Side-chain swaps in a minibinder against NrdR

The target, the transcriptional repressor NrdR from Mycobacteriaceae: METAVLAVVKRSGVTEPFSREKVIKGVRRACQGRQVDDDALNLLAQQVEDAVRAAGSPEVPSNEVGLAILGPLRDLDEVAYLRFASVYRSFSSAADFEREIEALRAHRGVSSA

The starting 63-residue minibinder: EEEEESKAEQLFRIADEFLERLAERNPEKAEEFKRKAKKMRENNEDEEDIKFFLADLILAVLD

Co-folded model of the target and the binder:
Amino acid sequence: METAVLAVVKRSGVTEPFSREKVIKGVRRACQGRQVDDDALNLLAQQVEDAVRAAGSPEVPSNEVGLAILGPLRDLDEVAYLRFASVYRSFSSAADFEREIEALRAHRGVSSA
Amino acid sequence: EEEEESKAEQLFRIADEFLERLAERNPEKAEEFKRKAKKMRENNEDEEDIKFFLADLILAVLD
């Protein structure tokens, strides 16, 4: 039951209410130039909220919200996923990007086997 | 000269590595990315936009 207020704890220690709009806003930037419609973004935000609430805690670290975005975003658009991951995981080397792309290829291969 | 390379310059150095690799396979595409990288450097685009650019570039190289 969705009766509890869900709070997101930022790295600064500041807390704020969970917001599907903020999730959509953060993901929409990564989707610039991609064929991702608002219905897909709304579904993604719902999936993220559901995953975060499933932990049962009234507070969730912002890091955990970002982790919850990665899976649904990868399924939605691989380019948007890699863009988002590069910022979220603070990629700083060529190896970081290659490792993530190899994971995308392995995920793709599993689903097409 | 700078005592420490900026984050943006580090990211563009990564981009240069992949641009060389892309040029071996697809020179026209590599030229498009080179022009975009030059423009981004001139405009001092922020770190996140450069990472988005890198994601696009590296996918093109590894495709």

The site combined a hydrophobic patch on the target's helices (V79, L82, V87, F97, I101), a loop from S90 to S93, and charged residues including R29, R83 and E98. The binder laid helix 3 along the patch, with helix 1 beside the loop and E98. All structures and binding outcomes here were computed, not measured. Each step modified the incumbent, the best design so far, and every swap refers to the binder.

Step 1. L11→Q/R21→M was predicted to be unfavorable for binding. In helix 1, L11 had grazed target F91 and R21 had formed a salt bridge with target E98. Methionine cannot supply that charge, but the mutant had no reliable modelled pose, and neither swap could be blamed individually.

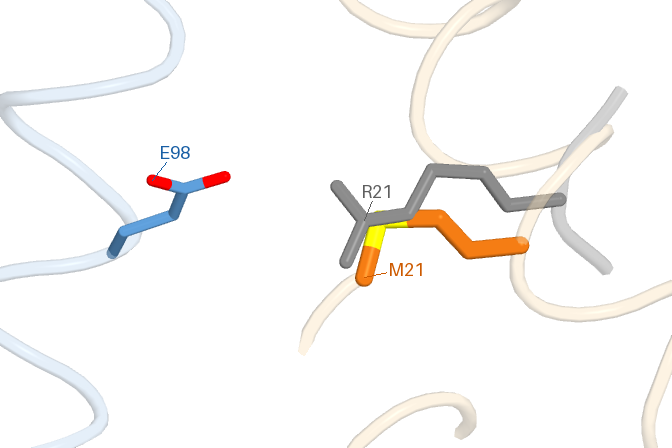
R21→M near target E98, with the old side chain gray, the new one orange and target residues blue. These views use one predicted model apiece and draw its polar contacts as dashes; the text counts only contacts that most of the models share.

Step 2. The K51→L mutant was expected to bind far more avidly and became the incumbent. In helix 3, lysine had touched target S86 and V87; leucine kept both and added F91 and F97. An uncharged, greasy side chain probably suited this aromatic pocket better. Binder K7 also engaged the target loop, and D63 paired with target R108.

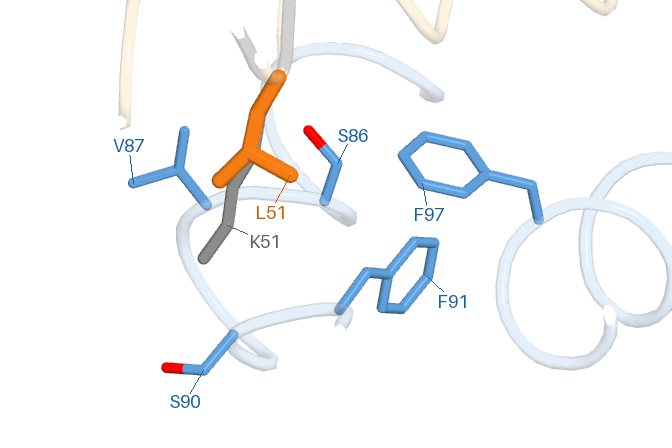
K51→L among target S86, V87, F91 and F97.

Step 3. The predicted affinity with F52→I roughly equalled the incumbent's, so the swap was not kept. Phenylalanine in helix 3 had lain against target R29, A30, R83 and V87, while isoleucine met only the arginines. The ring appeared dispensable.

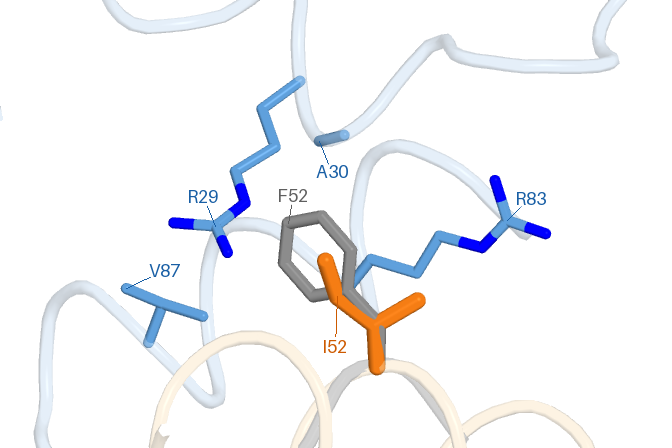
F52→I beside target R29, A30, R83 and V87.

Step 4. L51→V had a strongly unfavorable computed effect. Valine still touched target S86 and V87 but fell short of F91 and F97. Hydrophobicity alone was apparently insufficient without leucine's reach.

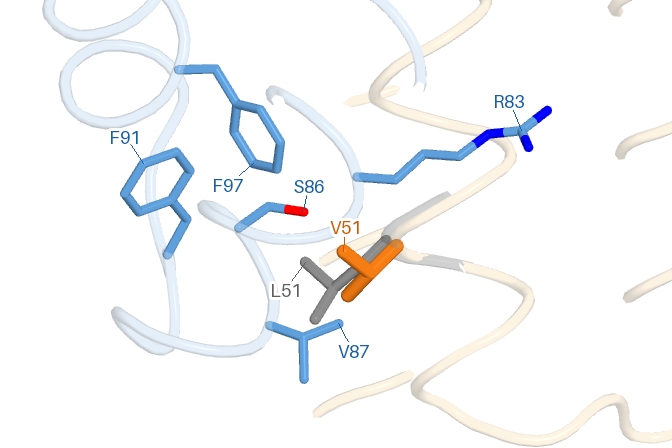
L51→V with target S86, V87, F91 and F97.

Step 5. The I14→T mutant was predicted to bind less avidly than the incumbent. Isoleucine in helix 1 had covered target S93 and A94, whereas threonine retained only A94. The smaller, more polar side chain probably buried less of the loop's edge.

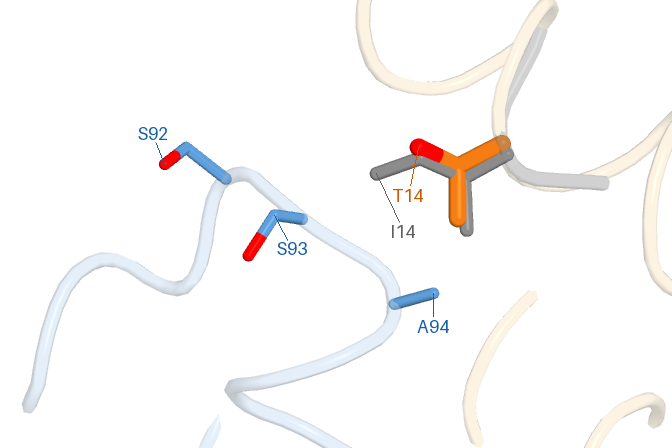
I14→T next to target S92, S93 and A94.

Step 6. The modelled affinity with F52→Y trailed the incumbent's. Tyrosine touched the same target residues as phenylalanine, although binder D63 lost its distant salt bridge to target R108. Burying a hydroxyl may have been costly, but the local contacts offered no clear explanation.

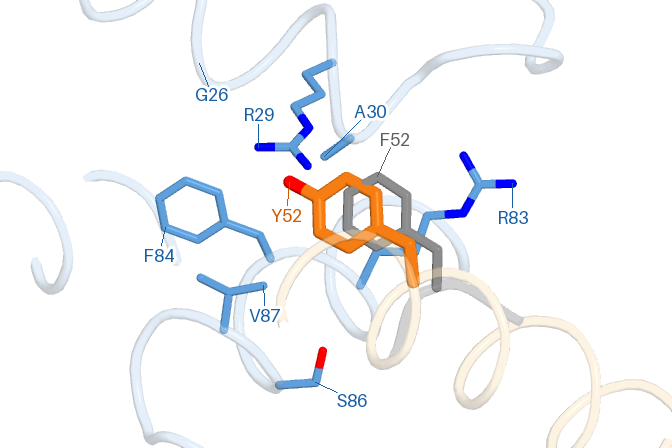
F52→Y amid target R29, A30, R83 and V87.

Step 7. R21→G came out unfavorable for predicted binding. The salt bridge to target E98 vanished, and glycine made no lasting contact. Glycine also tends to destabilize helices, so the cost could have come from the lost charge, a looser helix 1, or both.

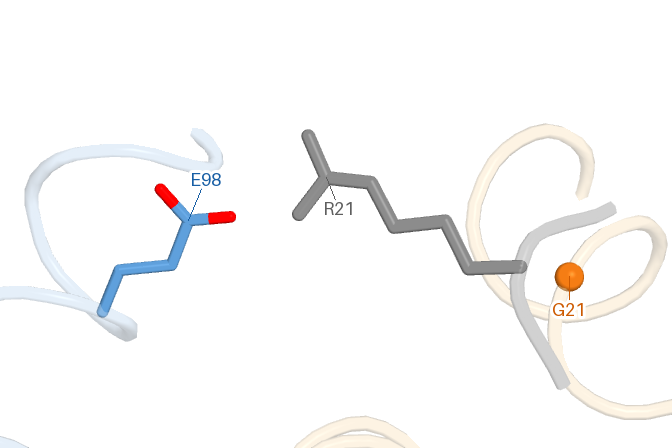
R21→G opposite target E98.

Step 8. The L59→F mutant was expected to bind more avidly and took over as incumbent. Late in helix 3, leucine had contacted target V79, L82 and I101. Phenylalanine kept the first two and traded I101 for E78, while binder L62 gained contact with target E98. The broad ring plausibly covered this end of the patch better.

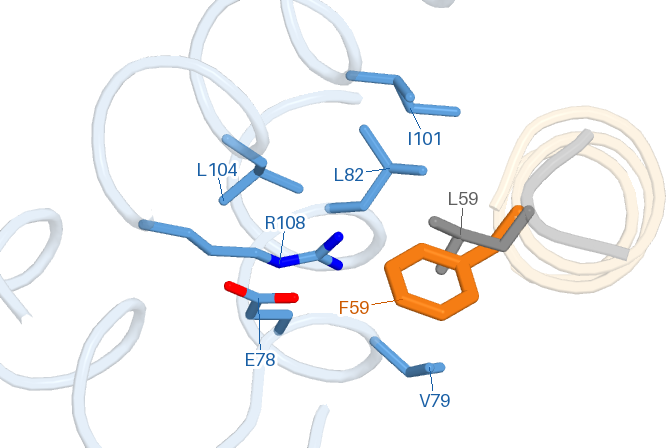
L59→F near target E78, V79, L82 and I101.

Step 9. The affinity predicted for L51→T/L54→M fell far below the incumbent's. Methionine preserved position 54's contact with target F97, but threonine at 51 lost both F91 and F97. The resemblance to valine in step 4 pointed to position 51, though neither swap was tested alone.

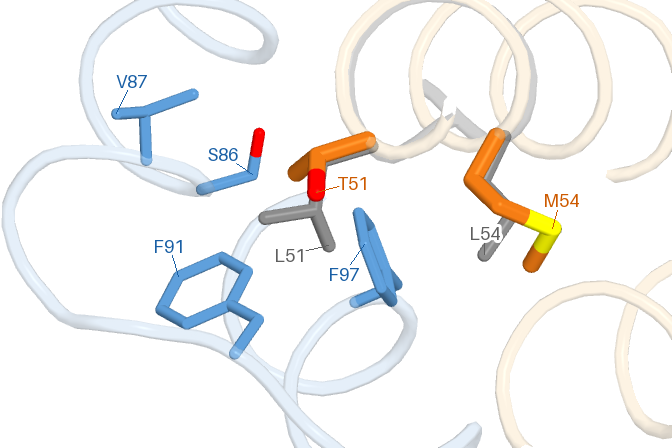
L51→T/L54→M facing target S86, V87, F91 and F97.

Step 10. F18→Y had essentially no computed effect on binding and was dropped. The helix 1 ring stayed against target A94 and E98, and its new hydroxyl hydrogen-bonded to E98. Binder R21 meanwhile lost its salt bridge to that glutamate, so one polar interaction may simply have replaced another.

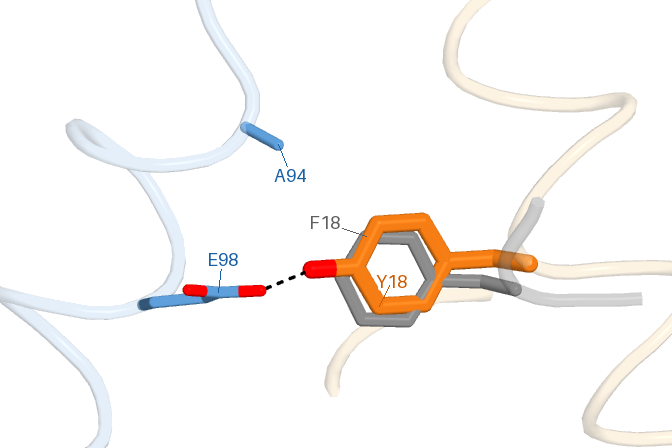
F18→Y alongside target A94 and E98.

Step 11. The I58→Y mutant was predicted to bind about as well as the incumbent, which stayed. Tyrosine in helix 3 kept isoleucine's contacts with target F97 and I101 and added E98. However, binder L51 lost target F91 and F97, and binder E17 came near the like-charged E98, perhaps cancelling any gain.

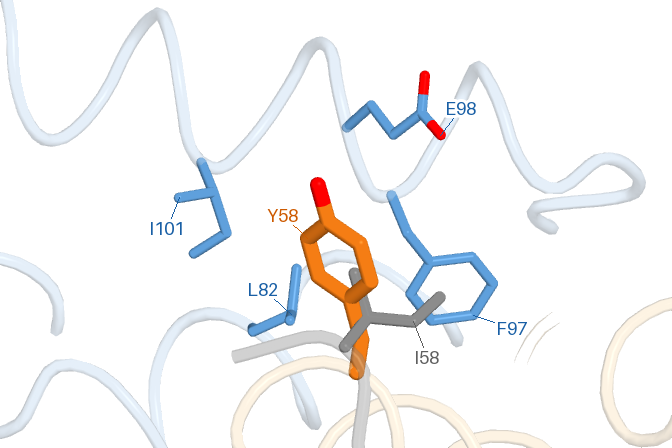
I58→Y against target F97, E98 and I101.

Step 12. The expected affinity with I58→L about matched the incumbent's, and isoleucine remained. Both isomers rested on target F97 and I101. Despite some reshuffling nearby, including the loss of binder L62's backbone hydrogen bond to target R105, either shape seemed acceptable.

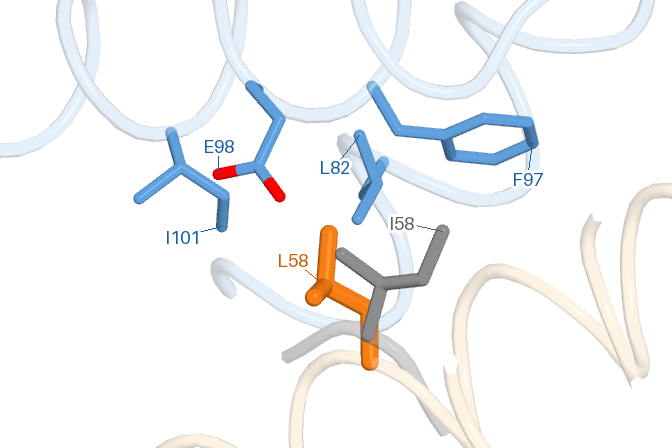
I58→L by target F97 and I101.

Step 13. L54→G was unfavorable in the binding prediction. Leucine had pressed against target F97, which glycine scarcely reached. Binder I14 and F18 picked up contacts with that ring, but apparently could not make up for a missing side chain and a more flexible helix 3.

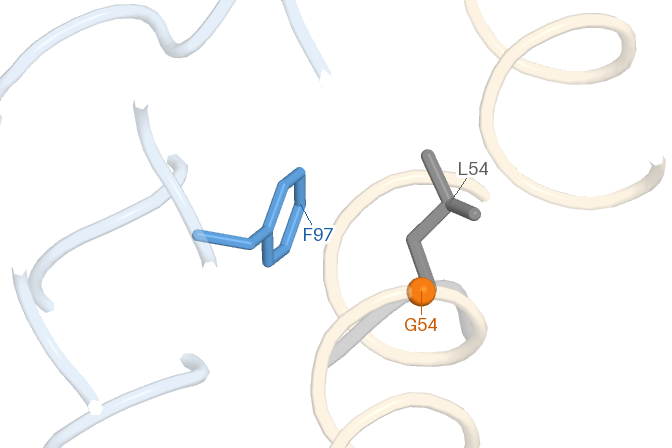
L54→G across from target F97.

Step 14. The Q10→R/F52→I mutant was expected to bind more avidly, and both swaps entered the incumbent. In helix 1, Q10 had made no persistent contact, while arginine brushed target S92. I52 kept target R29, R83 and V87 but lost A30. Binder K7 gained a hydrogen bond to the target's S90 backbone, and R21 lost its salt bridge. F52→I had been neutral on an earlier incumbent, which hinted at a role for R10 without isolating it.

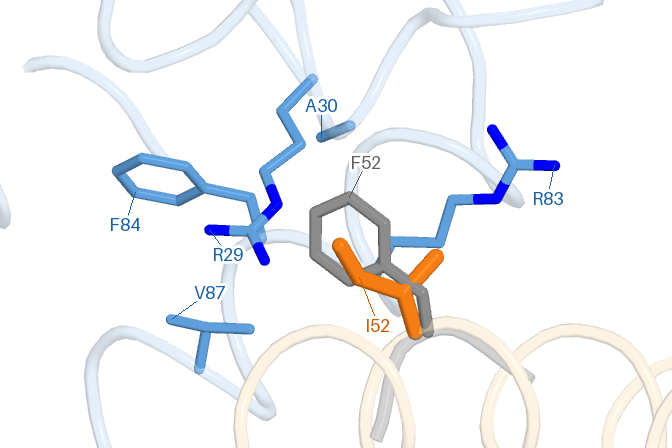
F52→I with target R29, A30, R83 and V87.

Step 15. The computed affinity with D63→S exceeded the incumbent's, and serine was carried forward. The C-terminal aspartate had formed salt bridges with target R105 and R108 but also sat near the negative E78. Serine hydrogen-bonded to R108 instead. Relief from repulsion may have outweighed the lost bridges.

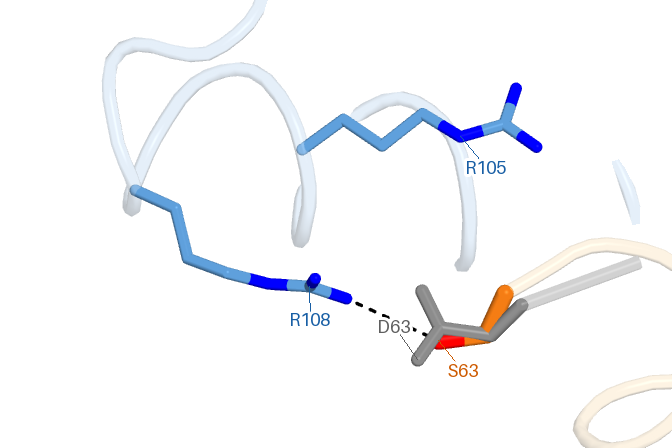
D63→S near target R105 and R108.

Step 16. E48→D left predicted binding about unchanged and was not adopted. Early in helix 3, either acid paired with target R29 and touched V87, suggesting that side-chain length mattered little there.

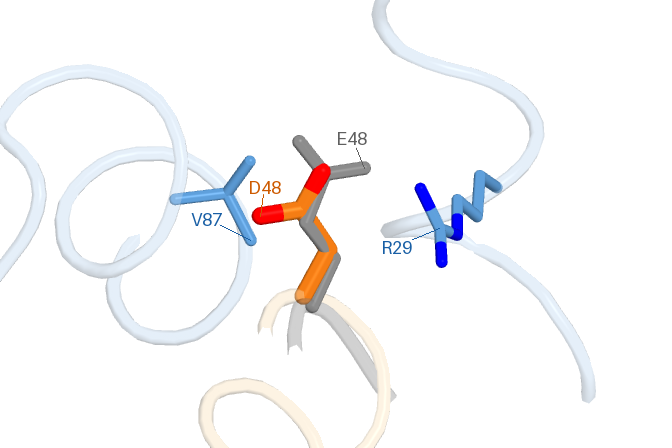
E48→D beside target R29 and V87.

Step 17. The F12→L mutant was modelled to bind much like the incumbent, so phenylalanine stayed. Neither side chain at this helix 1 position held a contact with the target, which probably explained the indifference.

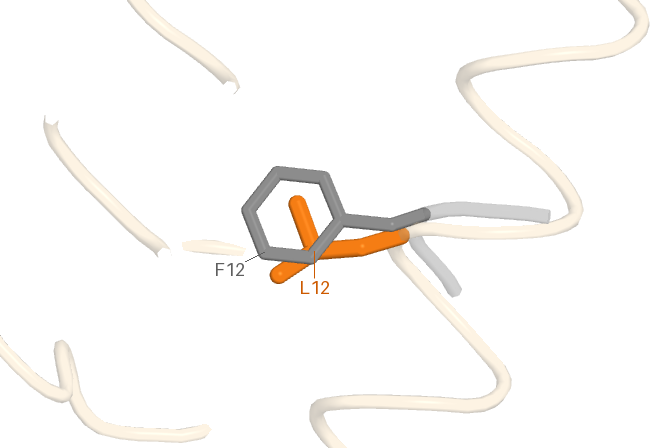
F12→L, with no target residue close enough to draw.

Step 18. The affinity expected from N26→D/E48→D was about level with the incumbent's, and neither swap was kept. Position 26, in a binder loop, lacked a stable target contact before and after. D48 again preserved the interactions with target R29 and V87.

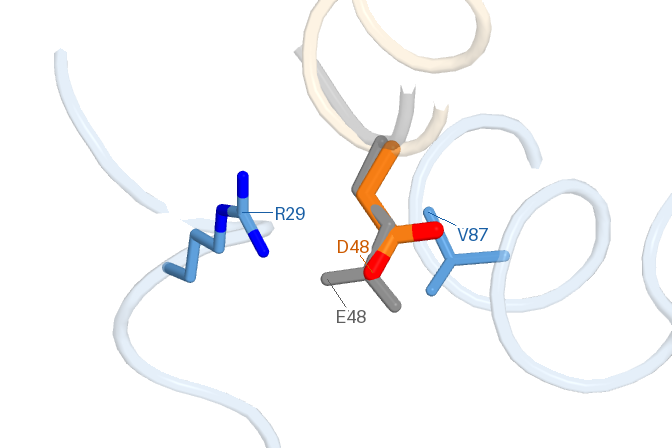
E48→D facing target R29 and V87.

Step 19. L62→Y had no appreciable predicted effect, leaving the incumbent in place. Near the end of helix 3, leucine had touched target I101 and made a backbone hydrogen bond to R105. Tyrosine kept these, leaned on R105 and E98, and hydrogen-bonded to E98, while binder F18 and R21 also regained that glutamate. Why the extra contacts brought nothing was unclear.

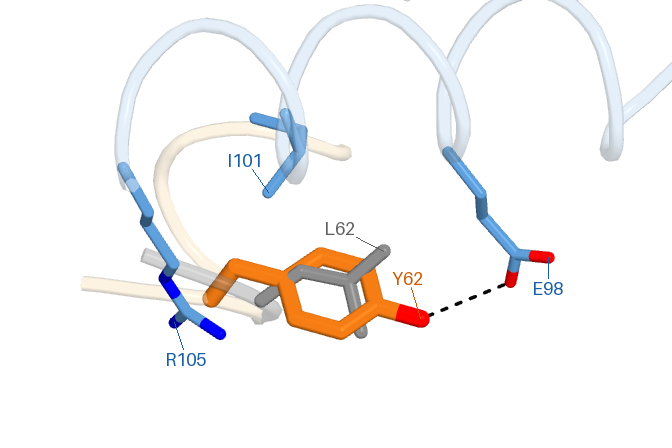
L62→Y among target E98, I101 and R105.

The best design came from step 15 and carried Q10→R/K51→L/F52→I/L59→F/D63→S. It had a confidently modelled interface and was predicted to bind far better than the start.

Its sequence: EEEEESKAERLFRIADEFLERLAERNPEKAEEFKRKAKKMRENNEDEEDILIFLADLIFAVLS

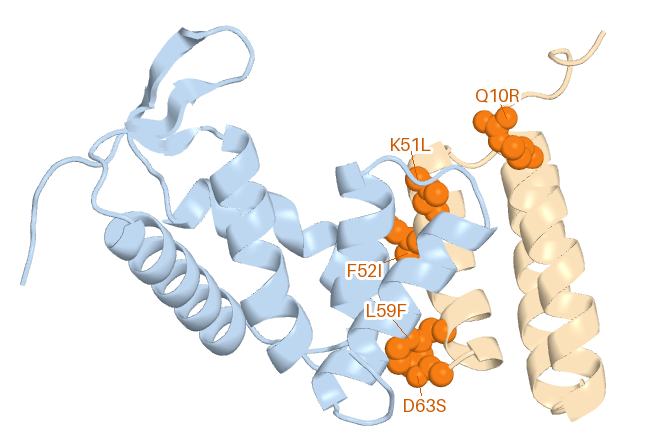
The final complex, with the target pale blue, the binder pale orange and changed side chains as orange spheres.

For this target, the predictions favored a hydrophobic face on binder helix 3. Position 51 mattered most, with leucine reaching target F91 and F97. They also favored phenylalanine at 59 over target V79 and L82, and a substantial nonpolar side chain at 54 against F97. Position 52 accepted phenylalanine or isoleucine, while 58 and 62 tolerated tyrosine without benefit.

Around that core, the preferred design held binder D46, E48 and D49 against target R29, D56 against R83, and a small, neutral polar residue at 63. In helix 1, I14 covered target S93 and A94, while K7 and R10 hydrogen-bonded to the target loop's backbone. The predictions argued against short or charged side chains at 51, threonine at 14, tyrosine at 52, glycine at 21 or 54, and aspartate at 63 beside target E78.